Side-chain swaps in a minibinder against LytT

The starting design was a 92-residue minibinder that laid two helices against the sensory transduction protein LytT from Bacillales. All structures and outcomes below were computed, so treat them as plausible predictions that have not been checked by measurement.

Target sequence: MNILLVDDEQLELDQLEYMLQQSFHLQTFFKAQDVSEALTYAKANTVHLALIDIHLPGQSGFELVKWLKNTQSHVHIVMVTAYQSFDYAQKALRLKVDNFITKPVVESELITAIKPFTVNKNHSEIIQQVLDYIHNHFDARLTLGDIAEDIHVNHAYLSRKFNEELEVSFPHYLNQYRIEAAKRLMNEKPFLSIAEVSEQCGFNSQHYFSQLFKKELGVNPSAFRKRI

Starting binder: MSKEELKERYAEFADALFSMFRGKLIAAENKEEADYVVRNLENALFVNRGFFLHLGKKYLNDEDARELMEFVDEYAERQWDEEIKPELKRFQ

On binder helix 1, Arg9 formed a salt bridge with target Glu9, and Phe13 lay against target Leu11, Glu12 and Gln15. Further along, binder Ala16, Leu17, Met20 and Phe21 covered a target loop at Pro104 and Val106, while Lys24 paired with target Glu109.

On helix 2, Val47 touched target Met19 and Glu107, and Asn48 hydrogen-bonded to target Gln15. Binder Phe51 sat among target Leu11, Asp14, Gln15 and Tyr18, with binder Gly50, His54 and Leu55 around it. Each round's swaps were made in the best binder so far, the incumbent.

1. Glu8→Arg/Glu42→Lys improved predicted binding relative to the starting design. Neither position, on helices 1 and 2 respectively, held a steady contact with the target before or after, although the binder shifted its pose. Replacing two acids with two bases may suit a target surface rich in glutamate, but no direct contact explains the gain. Both swaps were carried forward.

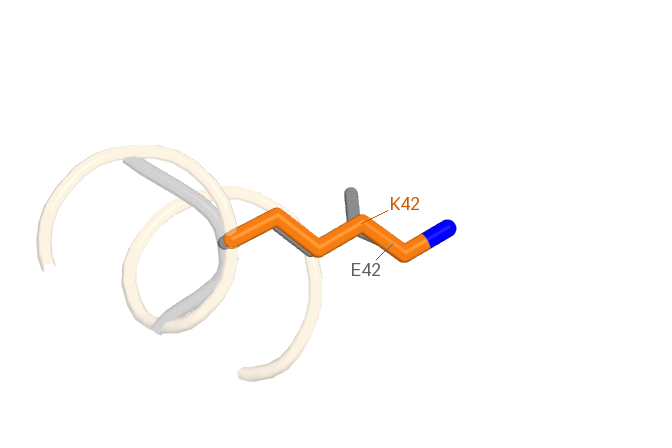
Glu42→Lys, with the old side chain in gray and the new in orange; target residues, blue in close-ups, are too distant to appear here. Here and below, any dashes link polar atoms that lie close in one sampled model; the description keeps to bonds found in a majority of the models.

2. Ser19→Ala/Val47→Ser against the incumbent was roughly a tie in predicted binding. Position 19 on helix 1 had no lasting contact either way. On helix 2, Ser47 stayed against target Glu107, as valine had, and added a hydrogen bond to it. That bond may only have repaid the cost of taking water away from the two polar groups. The incumbent stayed.

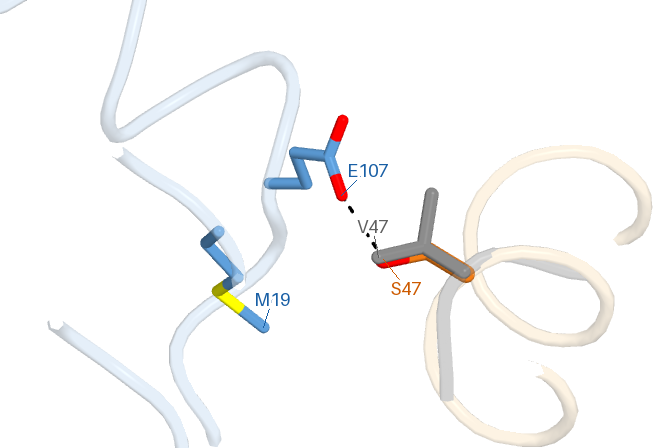
Val47→Ser, shown with target Met19 and Glu107.

3. Swapped into the incumbent, Val47→His impaired modelled binding. Histidine also kept the contact with target Glu107 and hydrogen-bonded to it, but neighboring binder Asn48 lost its bond to target Gln15. The bulkier ring probably disturbed that part of helix 2, gaining one polar contact at the expense of another. Valine was retained.

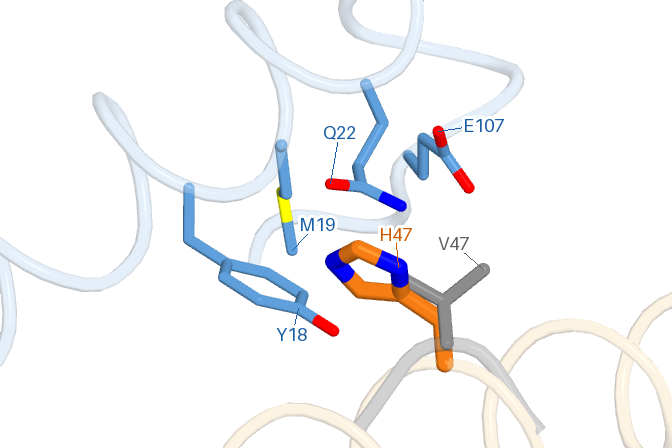
Val47→His among target Tyr18, Met19, Gln22 and Glu107.

4. Predicted affinity after Ala16→Phe/Phe51→Tyr stood far below the incumbent's. Binder Ala16 had rested on target Pro104, and Phe51 on target Leu11, Asp14, Gln15 and Tyr18. The variant could not be placed reliably on the target, leaving no new contacts to interpret. Enlarging an interface residue on each helix may have crowded the fit, but neither swap could be blamed alone. Both were dropped.

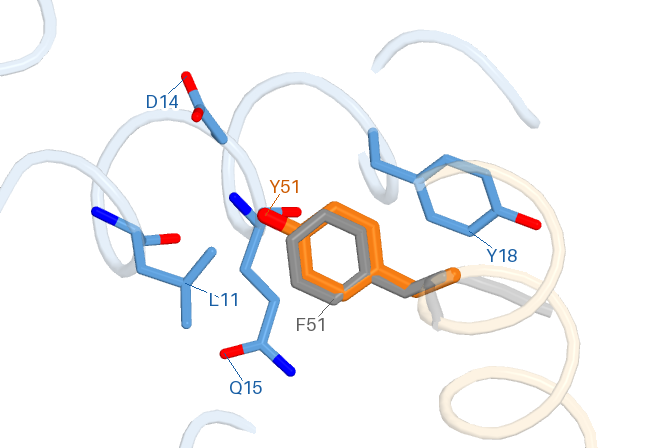
Phe51→Tyr laid onto the earlier pose, with target Leu11, Asp14, Gln15 and Tyr18.

5. Engineered into the incumbent, Lys7→Glu/Met20→Lys was predicted to tighten binding. Both sit on helix 1, where position 7 made no stable contact in either form. Met20 had touched only target Pro104. Lys20 lay along target Pro104 and Val106, hydrogen-bonded to the proline's backbone and formed a salt bridge with target Glu109. Lysine seems suited to this spot because its hydrocarbon stem can cover the loop while its charged tip reaches the acid. This variant became the incumbent.

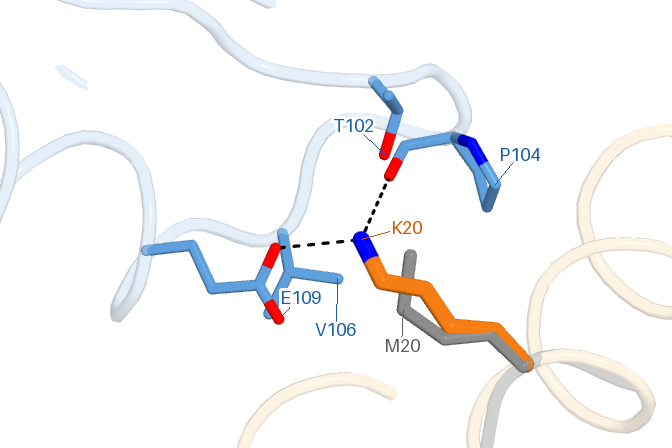
Met20→Lys beside target Thr102, Pro104, Val106 and Glu109.

6. Lys20→Met weakened computed binding relative to the incumbent. Methionine again touched only target Pro104, giving up the backbone hydrogen bond, the contact with target Val106 and the salt bridge to target Glu109. Because binder Glu7 remained in place, this round isolated position 20 and showed that the lysine mattered in its own right. Lys20 stayed.

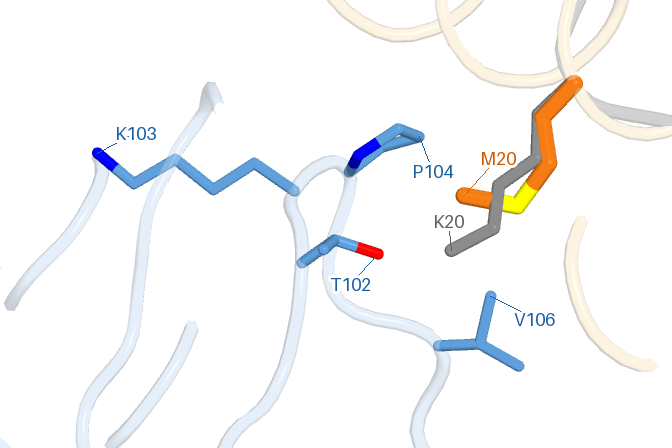
Lys20→Met with target Thr102, Lys103, Pro104 and Val106.

7. Lys24→Arg/Phe51→Ser against the incumbent gave a large predicted advantage to the incumbent. Arg24 preserved the salt bridge to target Glu109. Ser51 hydrogen-bonded to target Gln15 and still touched Tyr18, but no longer reached target Leu11 or Asp14. The pose moved, bringing binder Leu6 and Arg9 into new contacts, while binder Lys20 left target Pro104 and binder Gly50 lost its backbone bond to target Tyr18. Loss of the ring looked the likelier cause, though this pair could not establish that. Neither swap was kept.

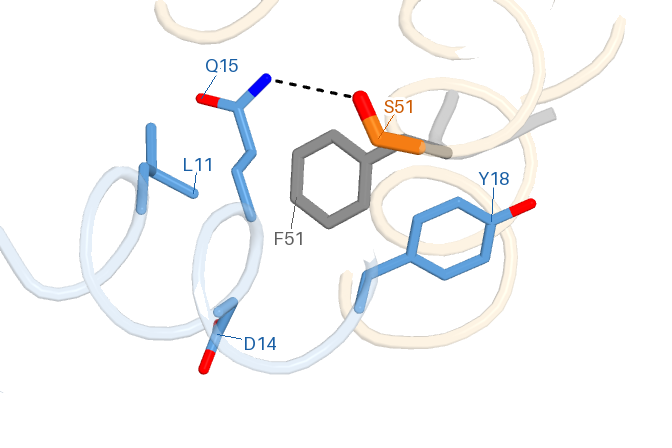
Phe51→Ser facing target Leu11, Asp14, Gln15 and Tyr18.

8. Put into the incumbent, Leu17→Phe/Lys58→Ala impaired predicted binding. On helix 1, leucine had touched target Pro104, and phenylalanine extended that contact to target Val105 and Val106. On helix 2, alanine gave up only the lysine's glancing contact with target Glu188. These contacts do not explain the decline, which could have come from either the new ring or the lost positive charge. The variant was set aside.

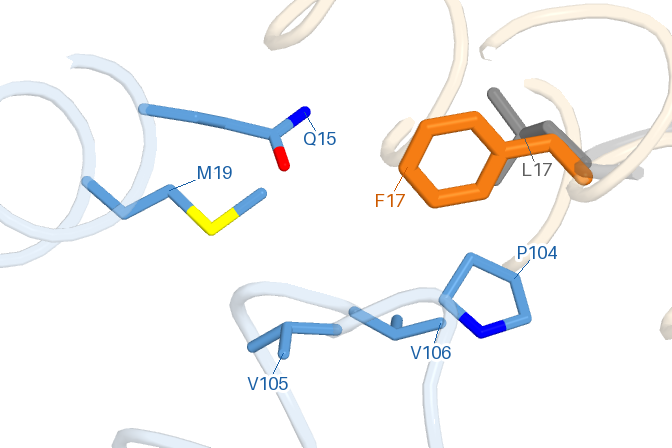
Leu17→Phe near target Gln15, Met19, Pro104, Val105 and Val106.

9. Modelled affinity after Val47→Asn/Leu55→Trp fell far below the incumbent's. Asn47 replaced valine's packing against target Glu107 with a hydrogen bond. Two turns along helix 2, Leu55 had rested on target Leu11, whereas tryptophan lay against target Asp14, and the binder shifted. Trading a leucine pairing for a large ring beside a carboxylate is plausibly unfavorable, but the two swaps were not separated. Both were discarded.

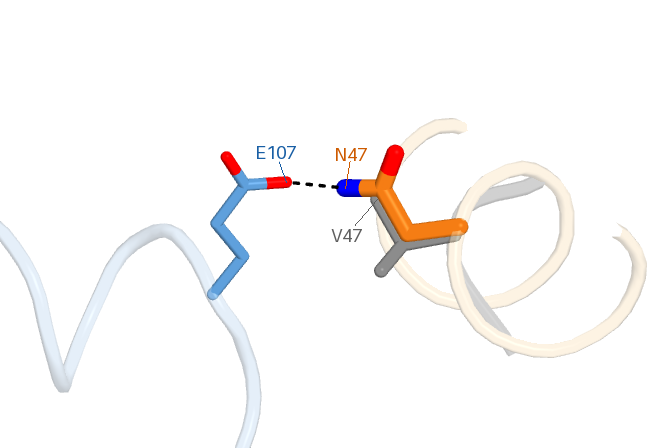
Val47→Asn next to target Glu107.

10. Built into the incumbent, Phe13→Met/Leu17→Glu was predicted to loosen binding. Binder Phe13 had covered target Glu12 and Gln15, while methionine touched only target Leu11. Glu17 stayed against target Pro104, placing a charge where leucine had offered a nonpolar surface. Either that mismatch or the missing aromatic ring could account for the result, and helix 1 was left as it was.

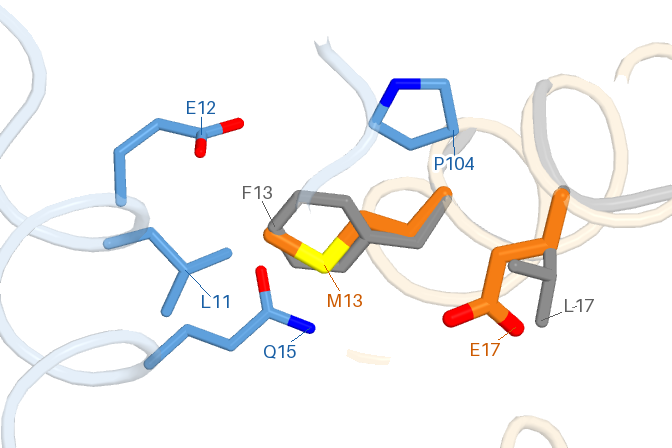
Phe13→Met/Leu17→Glu with target Leu11, Glu12, Gln15 and Pro104.

11. Leu17→Tyr improved computed binding relative to the incumbent. Where leucine had reached only target Pro104, tyrosine lay across Pro104, Val105 and Val106 and hydrogen-bonded to both target Gln15 and the backbone of target Val105. Binder Val47 also picked up contact with target Met19. Phenylalanine had covered the same loop residues in round 8 without those bonds, which suggests that the hydroxyl helped by linking the target's helix and loop, although that earlier round included a second swap. Tyr17 was carried forward.

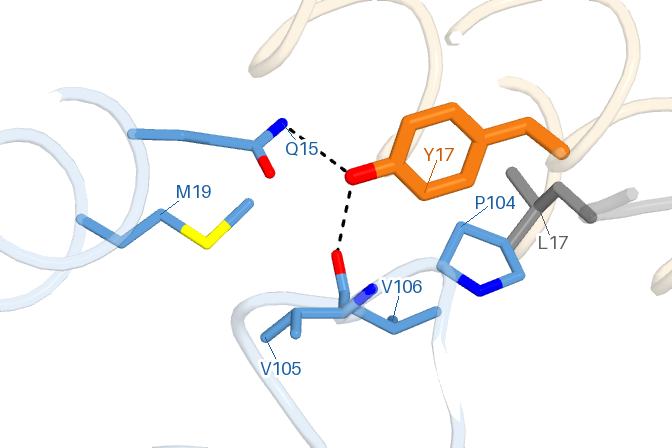
Leu17→Tyr near target Gln15, Met19, Pro104, Val105 and Val106.

12. Phe51→Tyr/Phe52→Met against the incumbent came out heavily in the incumbent's favor for predicted binding. Tyr51 kept the ring's contacts with target Asp14, Gln15 and Tyr18 and added a hydrogen bond to the backbone of target Leu11. Position 52 made no persistent contact either way. Elsewhere, binder Asn48 lost its bond to target Gln15, binder Phe13 left target Leu11, and binder Val47 traded target Met19 for Tyr18. Accommodating the hydroxyl may have strained the neighboring contacts, or Met52 may have altered the binder's own packing. Neither was adopted.

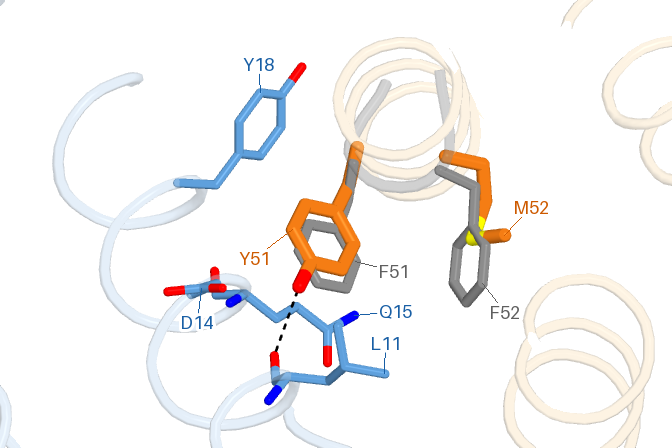
Phe51→Tyr/Phe52→Met with target Leu11, Asp14, Gln15 and Tyr18.

13. Swapped into the incumbent alone, Phe51→Ser severely impaired modelled binding. Serine again hydrogen-bonded to target Gln15 and touched Tyr18, but lost the ring's packing against target Asp14 and Gln15. Binder Leu6, Phe52 and Leu55 found new contacts, while binder Phe13 came off target Leu11 and Glu12, and binder Tyr17 lost its bond to target Gln15. The serine was thus enough to cause a large loss, probably because a small polar group cannot replace a broad ring face. Phe51 stayed.

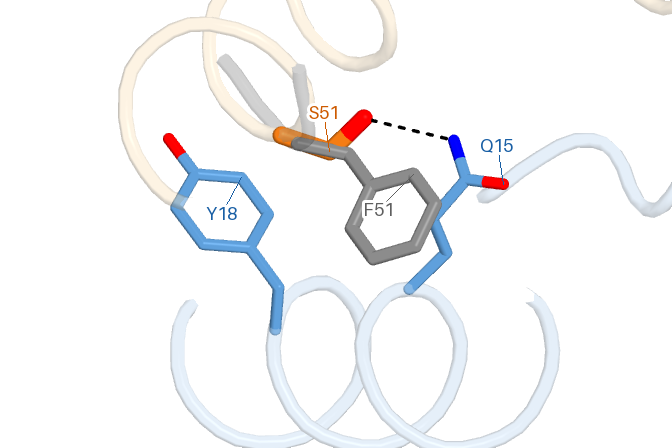
Phe51→Ser beside target Gln15 and Tyr18.

14. Expected affinity after Arg9→Glu/Leu55→Ile stood about level with the incumbent's. Binder position 9 lost its salt bridge to the target's Glu9, yet both new side chains still touched target Leu11. The pose shifted and binder Tyr17 slipped off target Val106. The salt bridge therefore appeared dispensable, at least alongside the isoleucine, which preserved a nonpolar contact. The incumbent was retained.

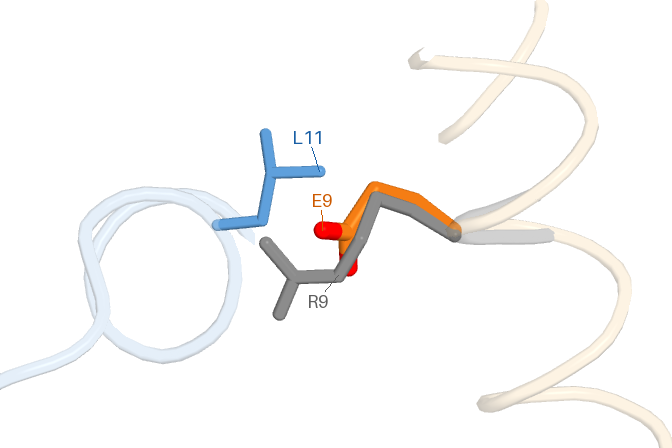
Binder Arg9→Glu next to target Leu11.

15. Engineered into the incumbent, Phe51→Trp was predicted to loosen binding greatly. Tryptophan touched target Asp14, Gln15 and Tyr18, as phenylalanine had, and reached target Leu11 too. However, the binder moved, and its Met1 lost contact with that leucine. The contacts alone hardly explain so large a drop; a reasonable inference is that the bigger ring fitted only by displacing the binder. The swap was rejected.

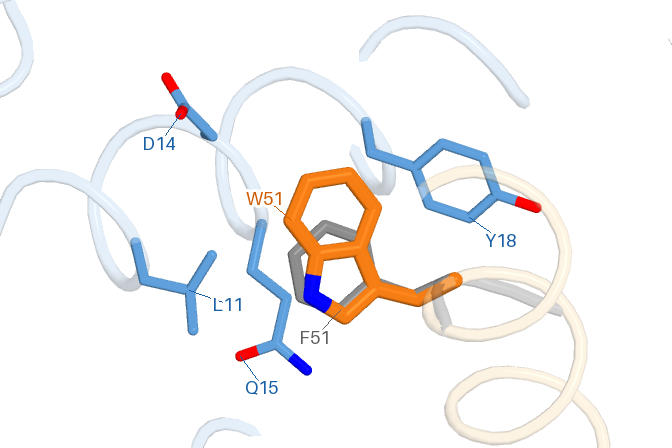
Phe51→Trp among target Leu11, Asp14, Gln15 and Tyr18.

16. Tyr17→Leu/Val47→Leu sharply weakened predicted binding relative to the incumbent. Leu17 lost the tyrosine's hydrogen bonds and only grazed target Pro104 and Val106. Leu47 added target Tyr18 and Gln22 to valine's contacts. In the shifted pose, binder Met1 left target Leu11, binder Phe13 moved from target Leu11 and Glu12 to Pro104, and binder Lys20 bonded to the backbone of target Thr102. A cost for removing tyrosine agrees with round 11, though Leu47 may have added to it. Both swaps were dropped.

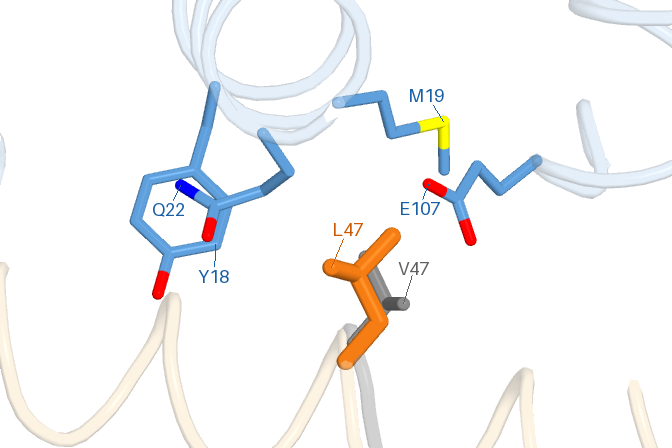
Val47→Leu with target Tyr18, Met19, Gln22 and Glu107.

The best design overall was the one from round 11, carrying Lys7→Glu/Glu8→Arg/Leu17→Tyr/Met20→Lys/Glu42→Lys. It ranked far above the start in predicted binding, and its interface was modelled with confidence.

Final binder: MSKEELERRYAEFADAYFSKFRGKLIAAENKEEADYVVRNLKNALFVNRGFFLHLGKKYLNDEDARELMEFVDEYAERQWDEEIKPELKRFQ

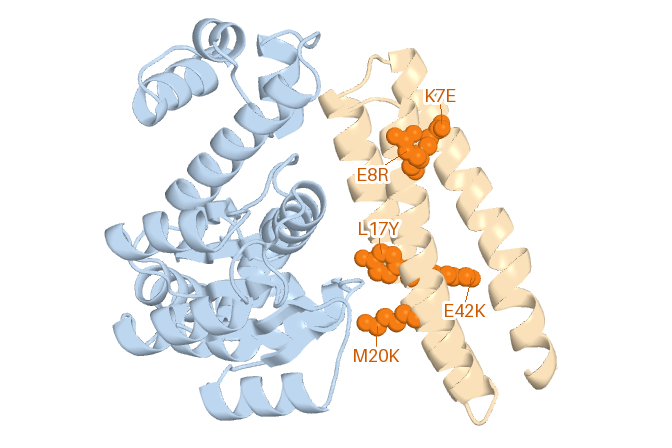
The whole final complex, with the target pale blue, the binder pale orange and the side chains that differ from the start as orange spheres.

The predictions favor a binder that holds both the target helix from Leu11 to Met19 and the target loop from Pro104 to Val106. Against the helix, they favor phenylalanine at binder position 51, accompanied by binder Phe13, an aliphatic residue at 55, and Asn48 bonding to target Gln15. Against the loop, they favor tyrosine at binder position 17, combining ring packing with hydrogen bonds, and lysine at 20, which joins binder Lys24 at target Glu109. Arg8 and Lys42 on the binder helped as a pair without steady contacts, while Ser47 and the loss of Arg9 were each tolerated within a double swap.

The predictions argue against serine or tryptophan at binder position 51, histidine at 47, and a return to Leu17 or Met20. Tyrosine at 51, large rings at 16 or 55, and glutamate at 17 are also suspect, though each was tested only with another swap. Be wary of a new hydrogen bond that displaces an existing one: every variant that cost binder Asn48 or Tyr17 its bond to target Gln15 was predicted to bind less well.